# Designing a Minibinder for an Acidic Strand Edge

How does a small protein grip a surface crowded with carboxylates? Water already serves those groups well, so a binder that covers them must offer charges or hydrogen bonds in return. That was the problem on this bacterial Cu-Zn superoxide dismutase, where acidic and hydrophobic side chains mingled along an exposed strand.

The target sequence: MKLTLITFSLILFAGCAEQNNMNHQTEAENADFYELVTVLHPTMGSQAEGVVRFYQTDEGIRVVAEISQLEPNSAHGFHIHEFGDCTAPDGTSAGGHFDPHDQPHAGPEDDERHVGDMGNLVADENGIADIDYVDPVLSFTGEDSILGRGVIVHAGEDDLESQPTGDAGARLACGVIGVAQSE

The starting 70-residue minibinder: MKRYRLLRKQRVSSNYAMARVRDENGKKKTLLYPASDFRRYDAPNTYLEVEEIEKIETPKGPIYRVRLLR

All structures and binding outcomes here were computed, and none was measured in an assay. At each step, a script made one or two swaps in the working design, the best so far, and they stayed only if predicted binding improved.

## The loop and the paired strand

The first step combined Asp42Arg and Pro44Gly in a binder loop. Asp42 had no lasting partner, while Pro44 rested against the target's Arg62, Asp132, Tyr133 and Val134. The variant behaved as an improved binder in the prediction and became the working design. Gly44 made little contact, but neighbouring Ala43 gained a backbone hydrogen bond to target Asp132, and Arg42 lay against target Arg62 despite their like charges. A freer loop may have settled better, though neither swap was tested alone.

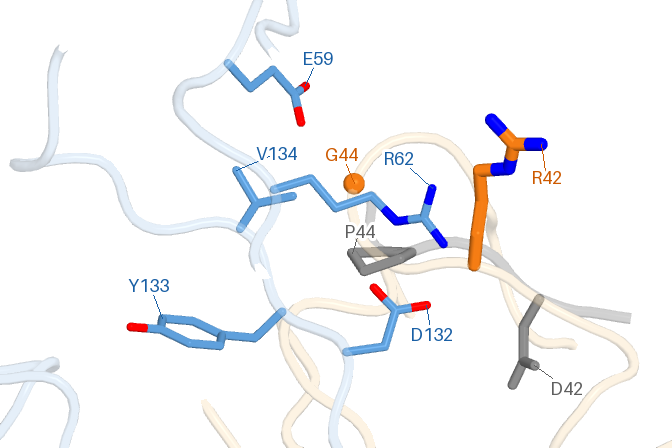
Pro44Gly and Asp42Arg near target Arg62, Asp132 and Val134, with old side chains gray, new ones orange and target residues blue. The close-ups each come from a single predicted structure, whose polar contacts are dashed; the text counts only contacts that most of the models share.

Next came Ala43Leu, at the alanine that bonded to target Asp132 and nestled against Tyr133. Under this swap, predicted affinity went down sharply. The binder shifted, and leucine met target Arg62 instead, without the backbone bond. The space was probably too tight for it.

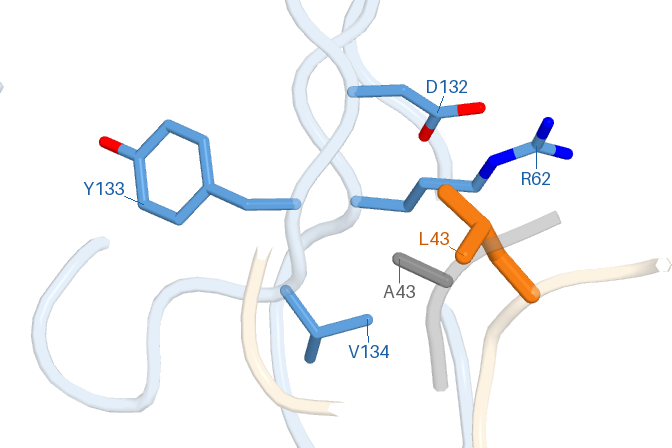
Ala43Leu with target Arg62, Asp132 and Tyr133.

Arg11Pro, in the binder's first strand, replaced an arginine that formed salt bridges with target Asp124 and Asp130 and paired with the Asp130 backbone. The computed result was far weaker binding. No reliable bound arrangement emerged. Proline has neither a positive charge nor a backbone NH, so it likely undermined both kinds of contact.

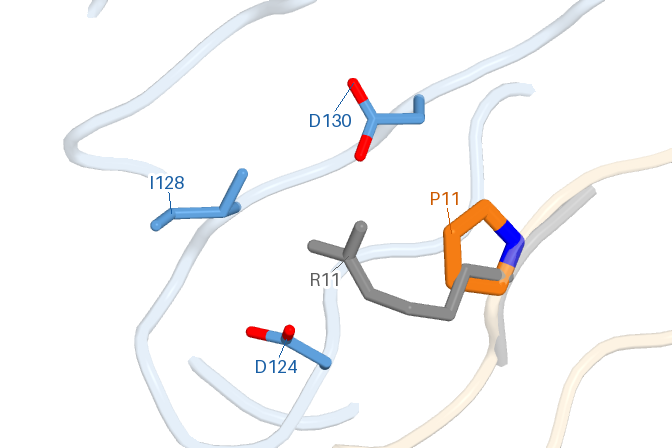
Arg11Pro with target Asp124, Ile128 and Asp130.

## The helix beside target Asp130

Phe38Tyr and Ala43Glu arrived together. Phe38, in the binder's helix, leaned on target Asp130, while Ala43 held Asp132 and Tyr133. As a result of the pair, modelled affinity decreased. The binder moved, neither new residue found a stable partner, and salt bridges to target Asp130 and Asp132 broke. Glutamate may have been repelled by this acidic strand.

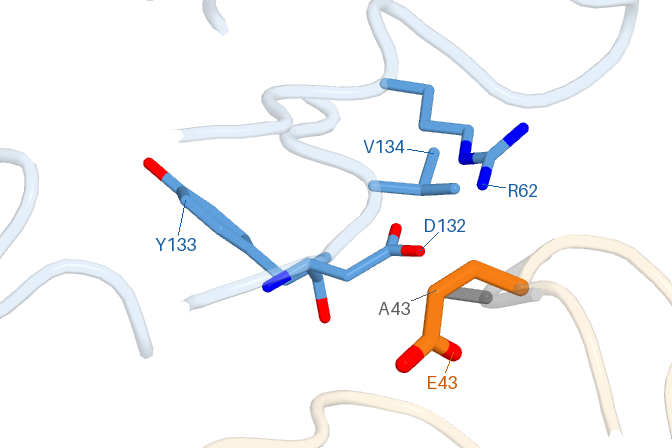
Ala43Glu with target Arg62, Asp132 and Tyr133.

Phe38Leu exchanged the ring against target Asp130 for a branched side chain. This variant's predicted affinity sank below that of the working design. Leucine still reached Asp130, but the binder repositioned and its Arg20 lost target Glu109. The flat ring perhaps helped set the docking angle.

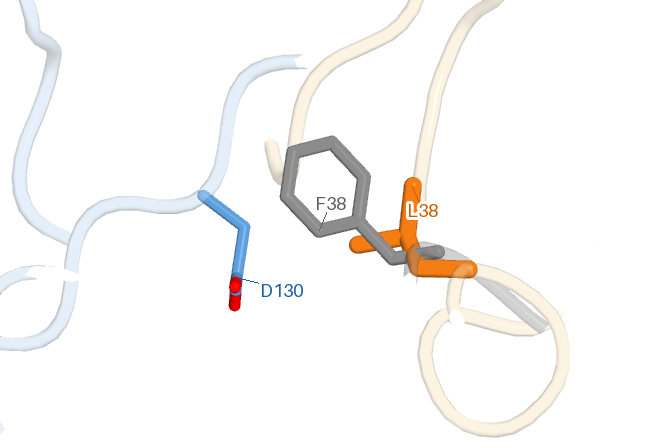
Phe38Leu beside target Asp130, with the old binder laid onto the new pose.

The following step made Phe38Tyr alone, at the same contact with target Asp130. Introduced into this binder, it was a predicted improvement, and it was kept. Tyrosine preserved the packing and added hydrogen bonds to the Asp130 side chain and to the target backbone at Asp130 and Ile131. Its hydroxyl apparently suited these polar surroundings, which pointed to Ala43Glu as the trouble in the earlier pair.

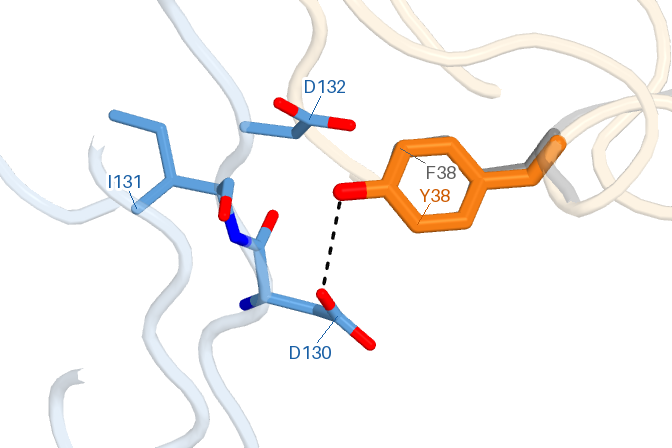
Phe38Tyr with target Asp130, Ile131 and Asp132.

## Around target Ile131 and Tyr133

Arg8Trp was paired with Arg42Gln. Arg8 lay across target Ile131 and Tyr133 and hydrogen-bonded to the Met118 backbone, while Arg42 adjoined target Arg62. In the model, the variant behaved as a severely compromised binder. Tryptophan kept the packing without the Met118 bond, and glutamine gained a hydrogen bond to Arg62. These contacts did not explain so large a loss.

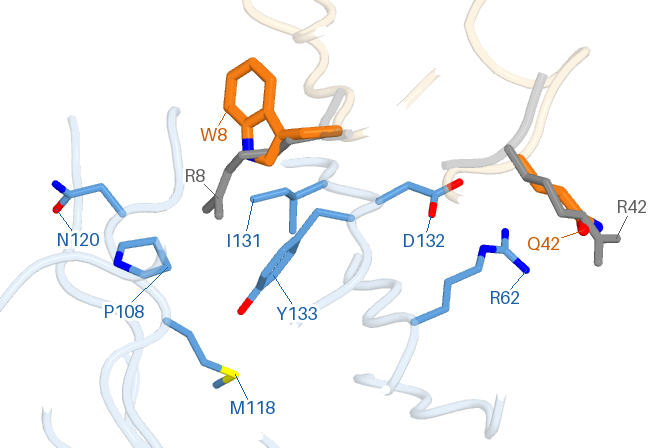
Arg8Trp and Arg42Gln with target Arg62, Met118, Ile131 and Tyr133.

Arg20Leu and Ala43Ser then altered the arginine bridging to target Glu109 and the alanine against Asp132 and Tyr133. Under these swaps, computed affinity went down steeply. Serine hydrogen-bonded to Asp132, but leucine only grazed Glu109, and the binder's Lys60 lost its bridge to target Glu157. Lost charge pairing was a plausible cause, although serine could have contributed.

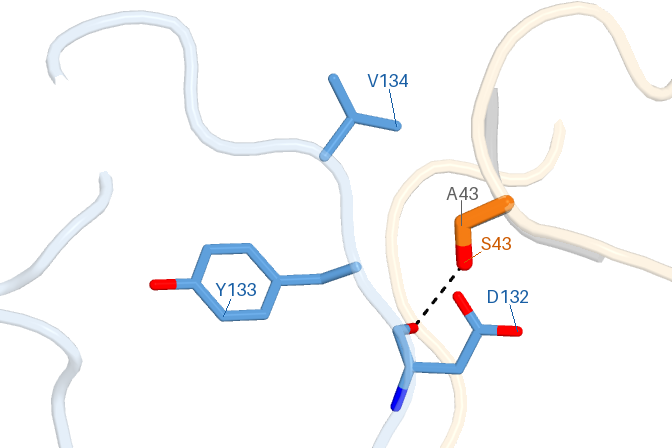
Ala43Ser with target Asp132, Tyr133 and Val134.

Arg8Ile came with Tyr41Glu. Arg8 covered target Ile131 and Tyr133, whereas Tyr41 merely brushed Asp132. The calculation gave weaker binding. Isoleucine extended its packing to target Pro108 and Glu109, but Glu41 found no partner, and the backbone bond from binder Leu7 to target Val134 disappeared. Either disturbed strand pairing or the added negative charge could have been responsible.

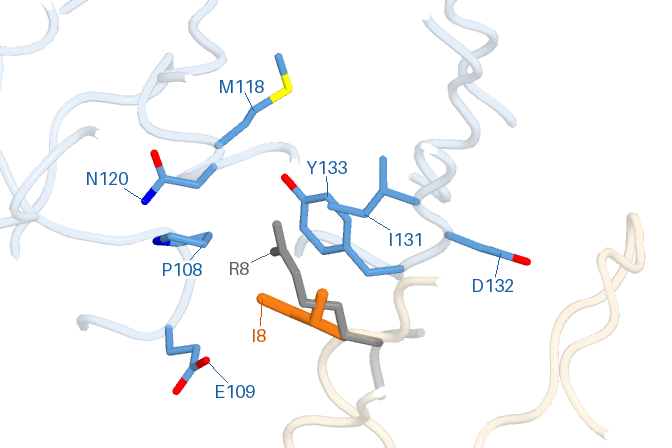
Arg8Ile with target Pro108, Glu109, Ile131 and Tyr133.

Ala43Val modestly enlarged the residue tucked against target Asp132 and Tyr133. As a result, expected affinity decreased. Valine also reached target Val134, but lost the backbone bond to Asp132, and the binder's Leu7 came unpaired. Even this much bulk seemed to hold the two proteins apart.

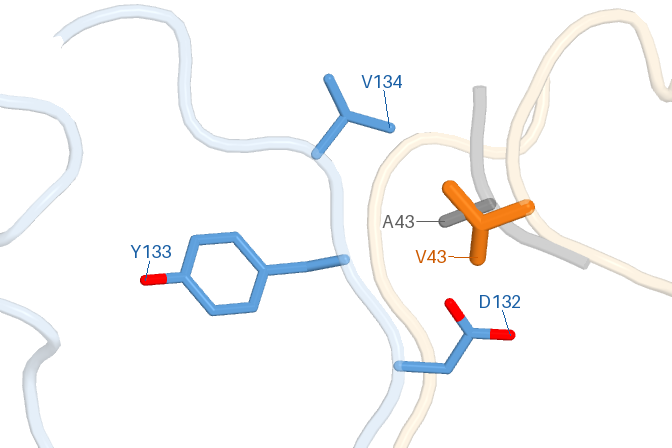
Ala43Val with target Asp132, Tyr133 and Val134.

Arg8Met and Leu68Ile changed the arginine over target Ile131 and Tyr133, along with a leucine lacking regular target contact. The variant's predicted affinity rose above that of the working design, and both swaps were carried forward. Methionine kept the packing without the Met118 bond, while binder Gln10 gained contact with target Leu121 and a hydrogen bond to the Val122 backbone. A flexible, uncharged chain plausibly suited this hydrophobic patch. Ile68 remained unengaged, but an indirect contribution could not be excluded.

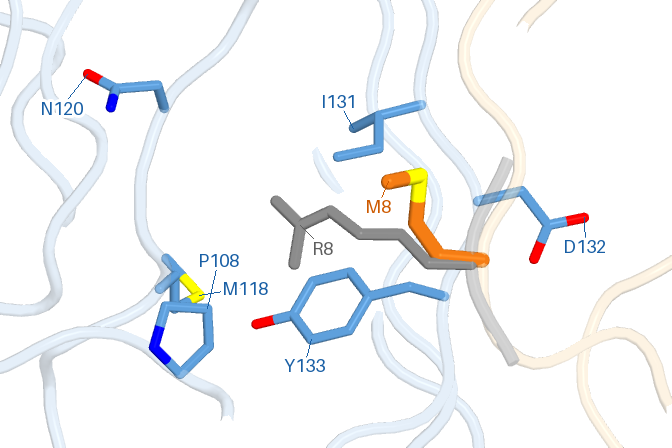
Arg8Met with target Met118, Ile131 and Tyr133.

Ala43Gly removed the methyl group that touched target Asp132 and Tyr133. In this binder, it was a predicted setback. Glycine retained the backbone hydrogen bond but gave up the packing. Taken with the larger replacements, this suggested that alanine was just big enough to fill the space.

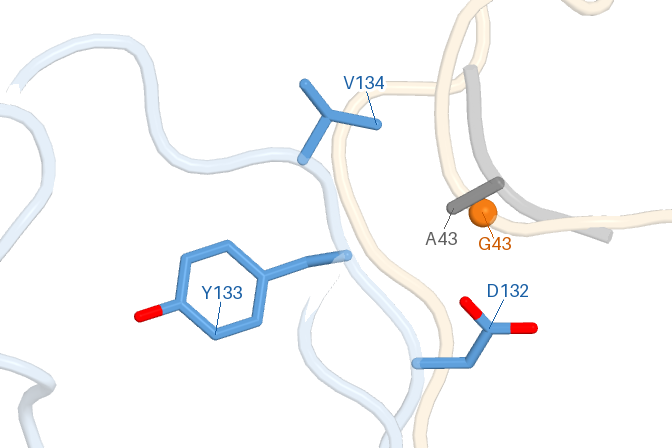
Ala43Gly with target Asp132, Tyr133 and Val134.

## The charged flanks

Met8Lys and Lys28Tyr replaced the methionine on target Ile131 and Tyr133 and a lysine bridging to Glu109. The variant behaved as a much poorer binder in the prediction. Lys8 still covered the patch, but Tyr28 lost Glu109, and binder Gln10 lost its recent gains. A charge on hydrophobic surface and a missing salt bridge may both have hurt.

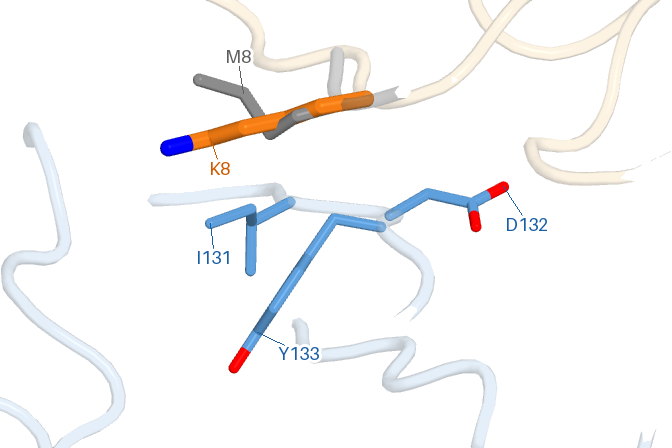
Met8Lys with target Ile131, Asp132 and Tyr133.

Tyr41Phe and Arg42Tyr followed, where Tyr41 skimmed target Asp132 and Arg42 lay along Arg62. Under this pair, modelled affinity went down. Both new rings kept similar contacts, while binder Arg5 and Gln10 lost some packing. Removing the like-charge pairing brought no net benefit, for reasons the contacts left unclear.

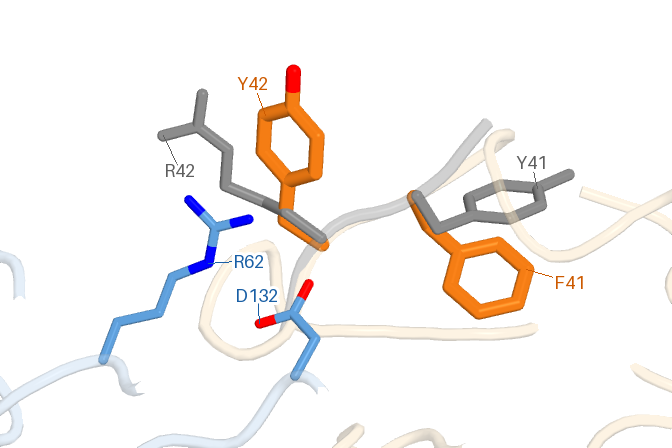
Arg42Tyr and Tyr41Phe with target Arg62 and Asp132.

Arg5Met and Lys9Tyr changed first-strand residues that formed salt bridges with target Glu59 and Asp132, respectively. Much weaker binding was computed. Met5 let go of the target, while Tyr9 kept the backbone pairing and hydrogen-bonded to Asp132. That neutral bond probably could not make up for the lost charge attraction.

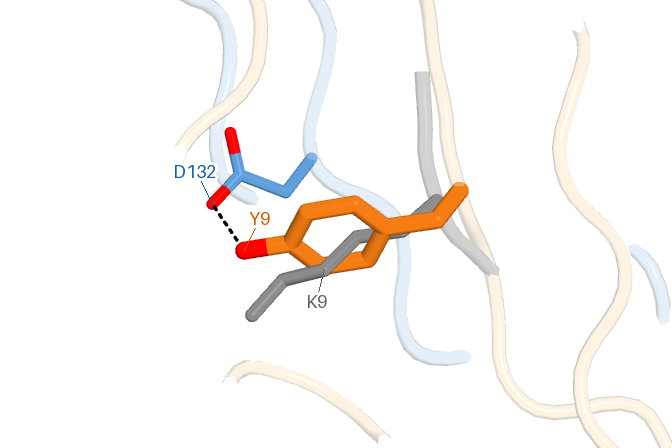
Lys9Tyr beside target Asp132.

## The scaffold, helix and loop

Met18Val, in the binder's second strand, and Arg70Asn, at its C-terminus, involved residues with no persistent target contact. Predicted affinity rose above that of the working design, so both were adopted. Neither new residue engaged the target, and binder Arg5 lost its packing on target Glu59. The interface offered no explanation, though an effect on the binder's own fold was possible.

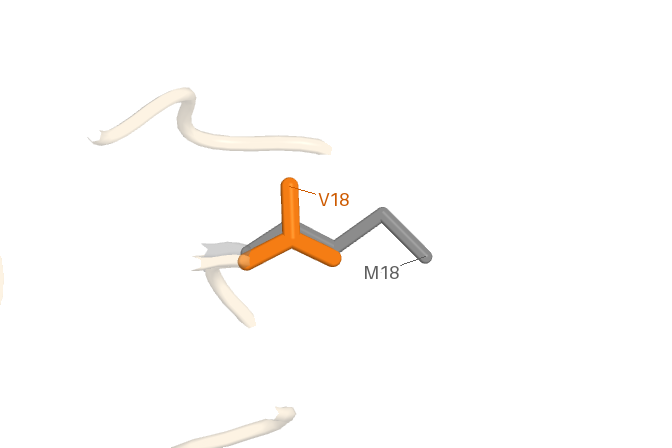
Met18Val, with no target residue close enough to be drawn.

Tyr38Phe and Gly44Pro restored two starting residues. Tyr38 hydrogen-bonded to target Asp130, while Gly44 lightly touched Glu59 and Val134. Introduced together, they were a major setback for predicted binding. Phenylalanine packed without hydrogen bonds, proline made no lasting contact, and binder Ala43 lost its hold on target Asp132 and Tyr133. This fitted the idea that both the hydroxyl and a pliable loop mattered.

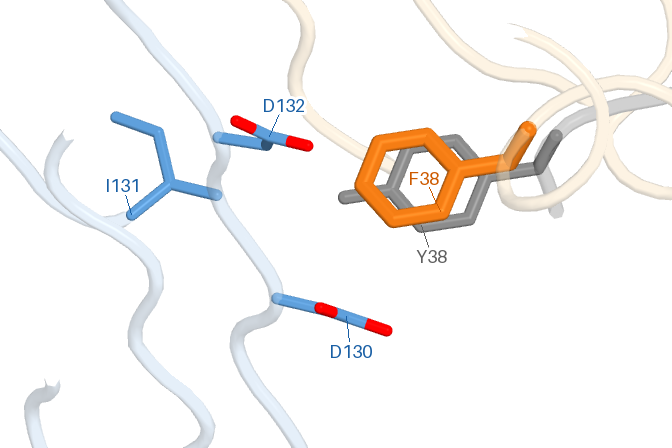
Tyr38Phe with target Asp130, Ile131 and Asp132.

Arg42Glu and Ala43Lys replaced the arginine beside target Arg62 and the alanine on Asp132 and Tyr133. The modelled variant behaved as a badly compromised binder. It docked differently, with Glu42 making a backbone hydrogen bond to Arg62 and Lys43 scarcely reaching target Tyr55 and Arg62. Neither new charge formed a salt bridge, and lysine was probably too large for alanine's place.

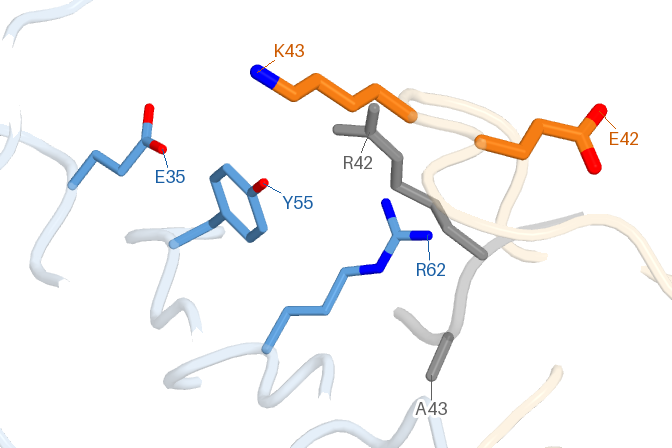
Ala43Lys and Arg42Glu with target Glu35, Tyr55 and Arg62, the old binder laid onto the new pose.

## The whole interface

The best design carried Arg8Met, Met18Val, Phe38Tyr, Asp42Arg, Pro44Gly, Leu68Ile and Arg70Asn. It was predicted to bind far better than the start, with a confidently modelled interface.

Its sequence: MKRYRLLMKQRVSSNYAVARVRDENGKKKTLLYPASDYRRYRAGNTYLEVEEIEKIETPKGPIYRVRILN

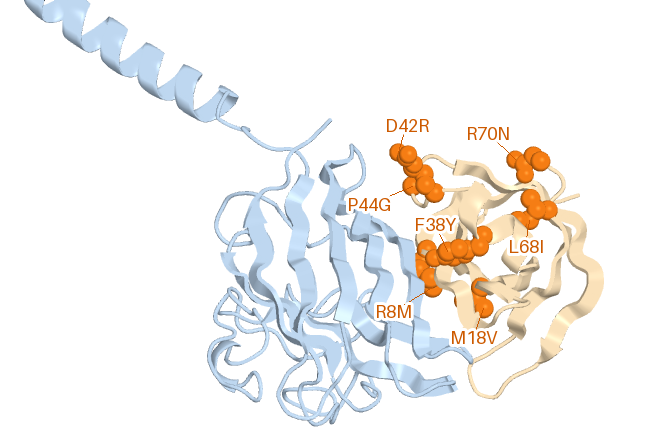
The final complex, with the target pale blue, the binder pale orange and side chains that differ from the start as orange spheres.

So what did this target want? The predictions favored a binder strand whose positions 7, 9 and 11 paired with the target backbone at Val134, Asp132 and Asp130. Positive side chains met the surrounding acids: binder Arg5 with target Glu59, Lys9 with Asp132, Arg11 with Asp124 and Asp130, and Arg20 and Lys28 with Glu109.

Single swaps made the clearest case for tyrosine at binder position 38, offering a ring and a hydroxyl to target Asp130, and for alanine at 43, fitting closely against Asp132 and Tyr133. Methionine at 8 over the hydrophobic patch, arginine at 42 and glycine at 44 were also favored, though only through paired swaps. The predictions argued against proline at 11, anything larger or smaller than alanine at 43, and combinations that added acids to the loop or stripped the binder of its salt bridges.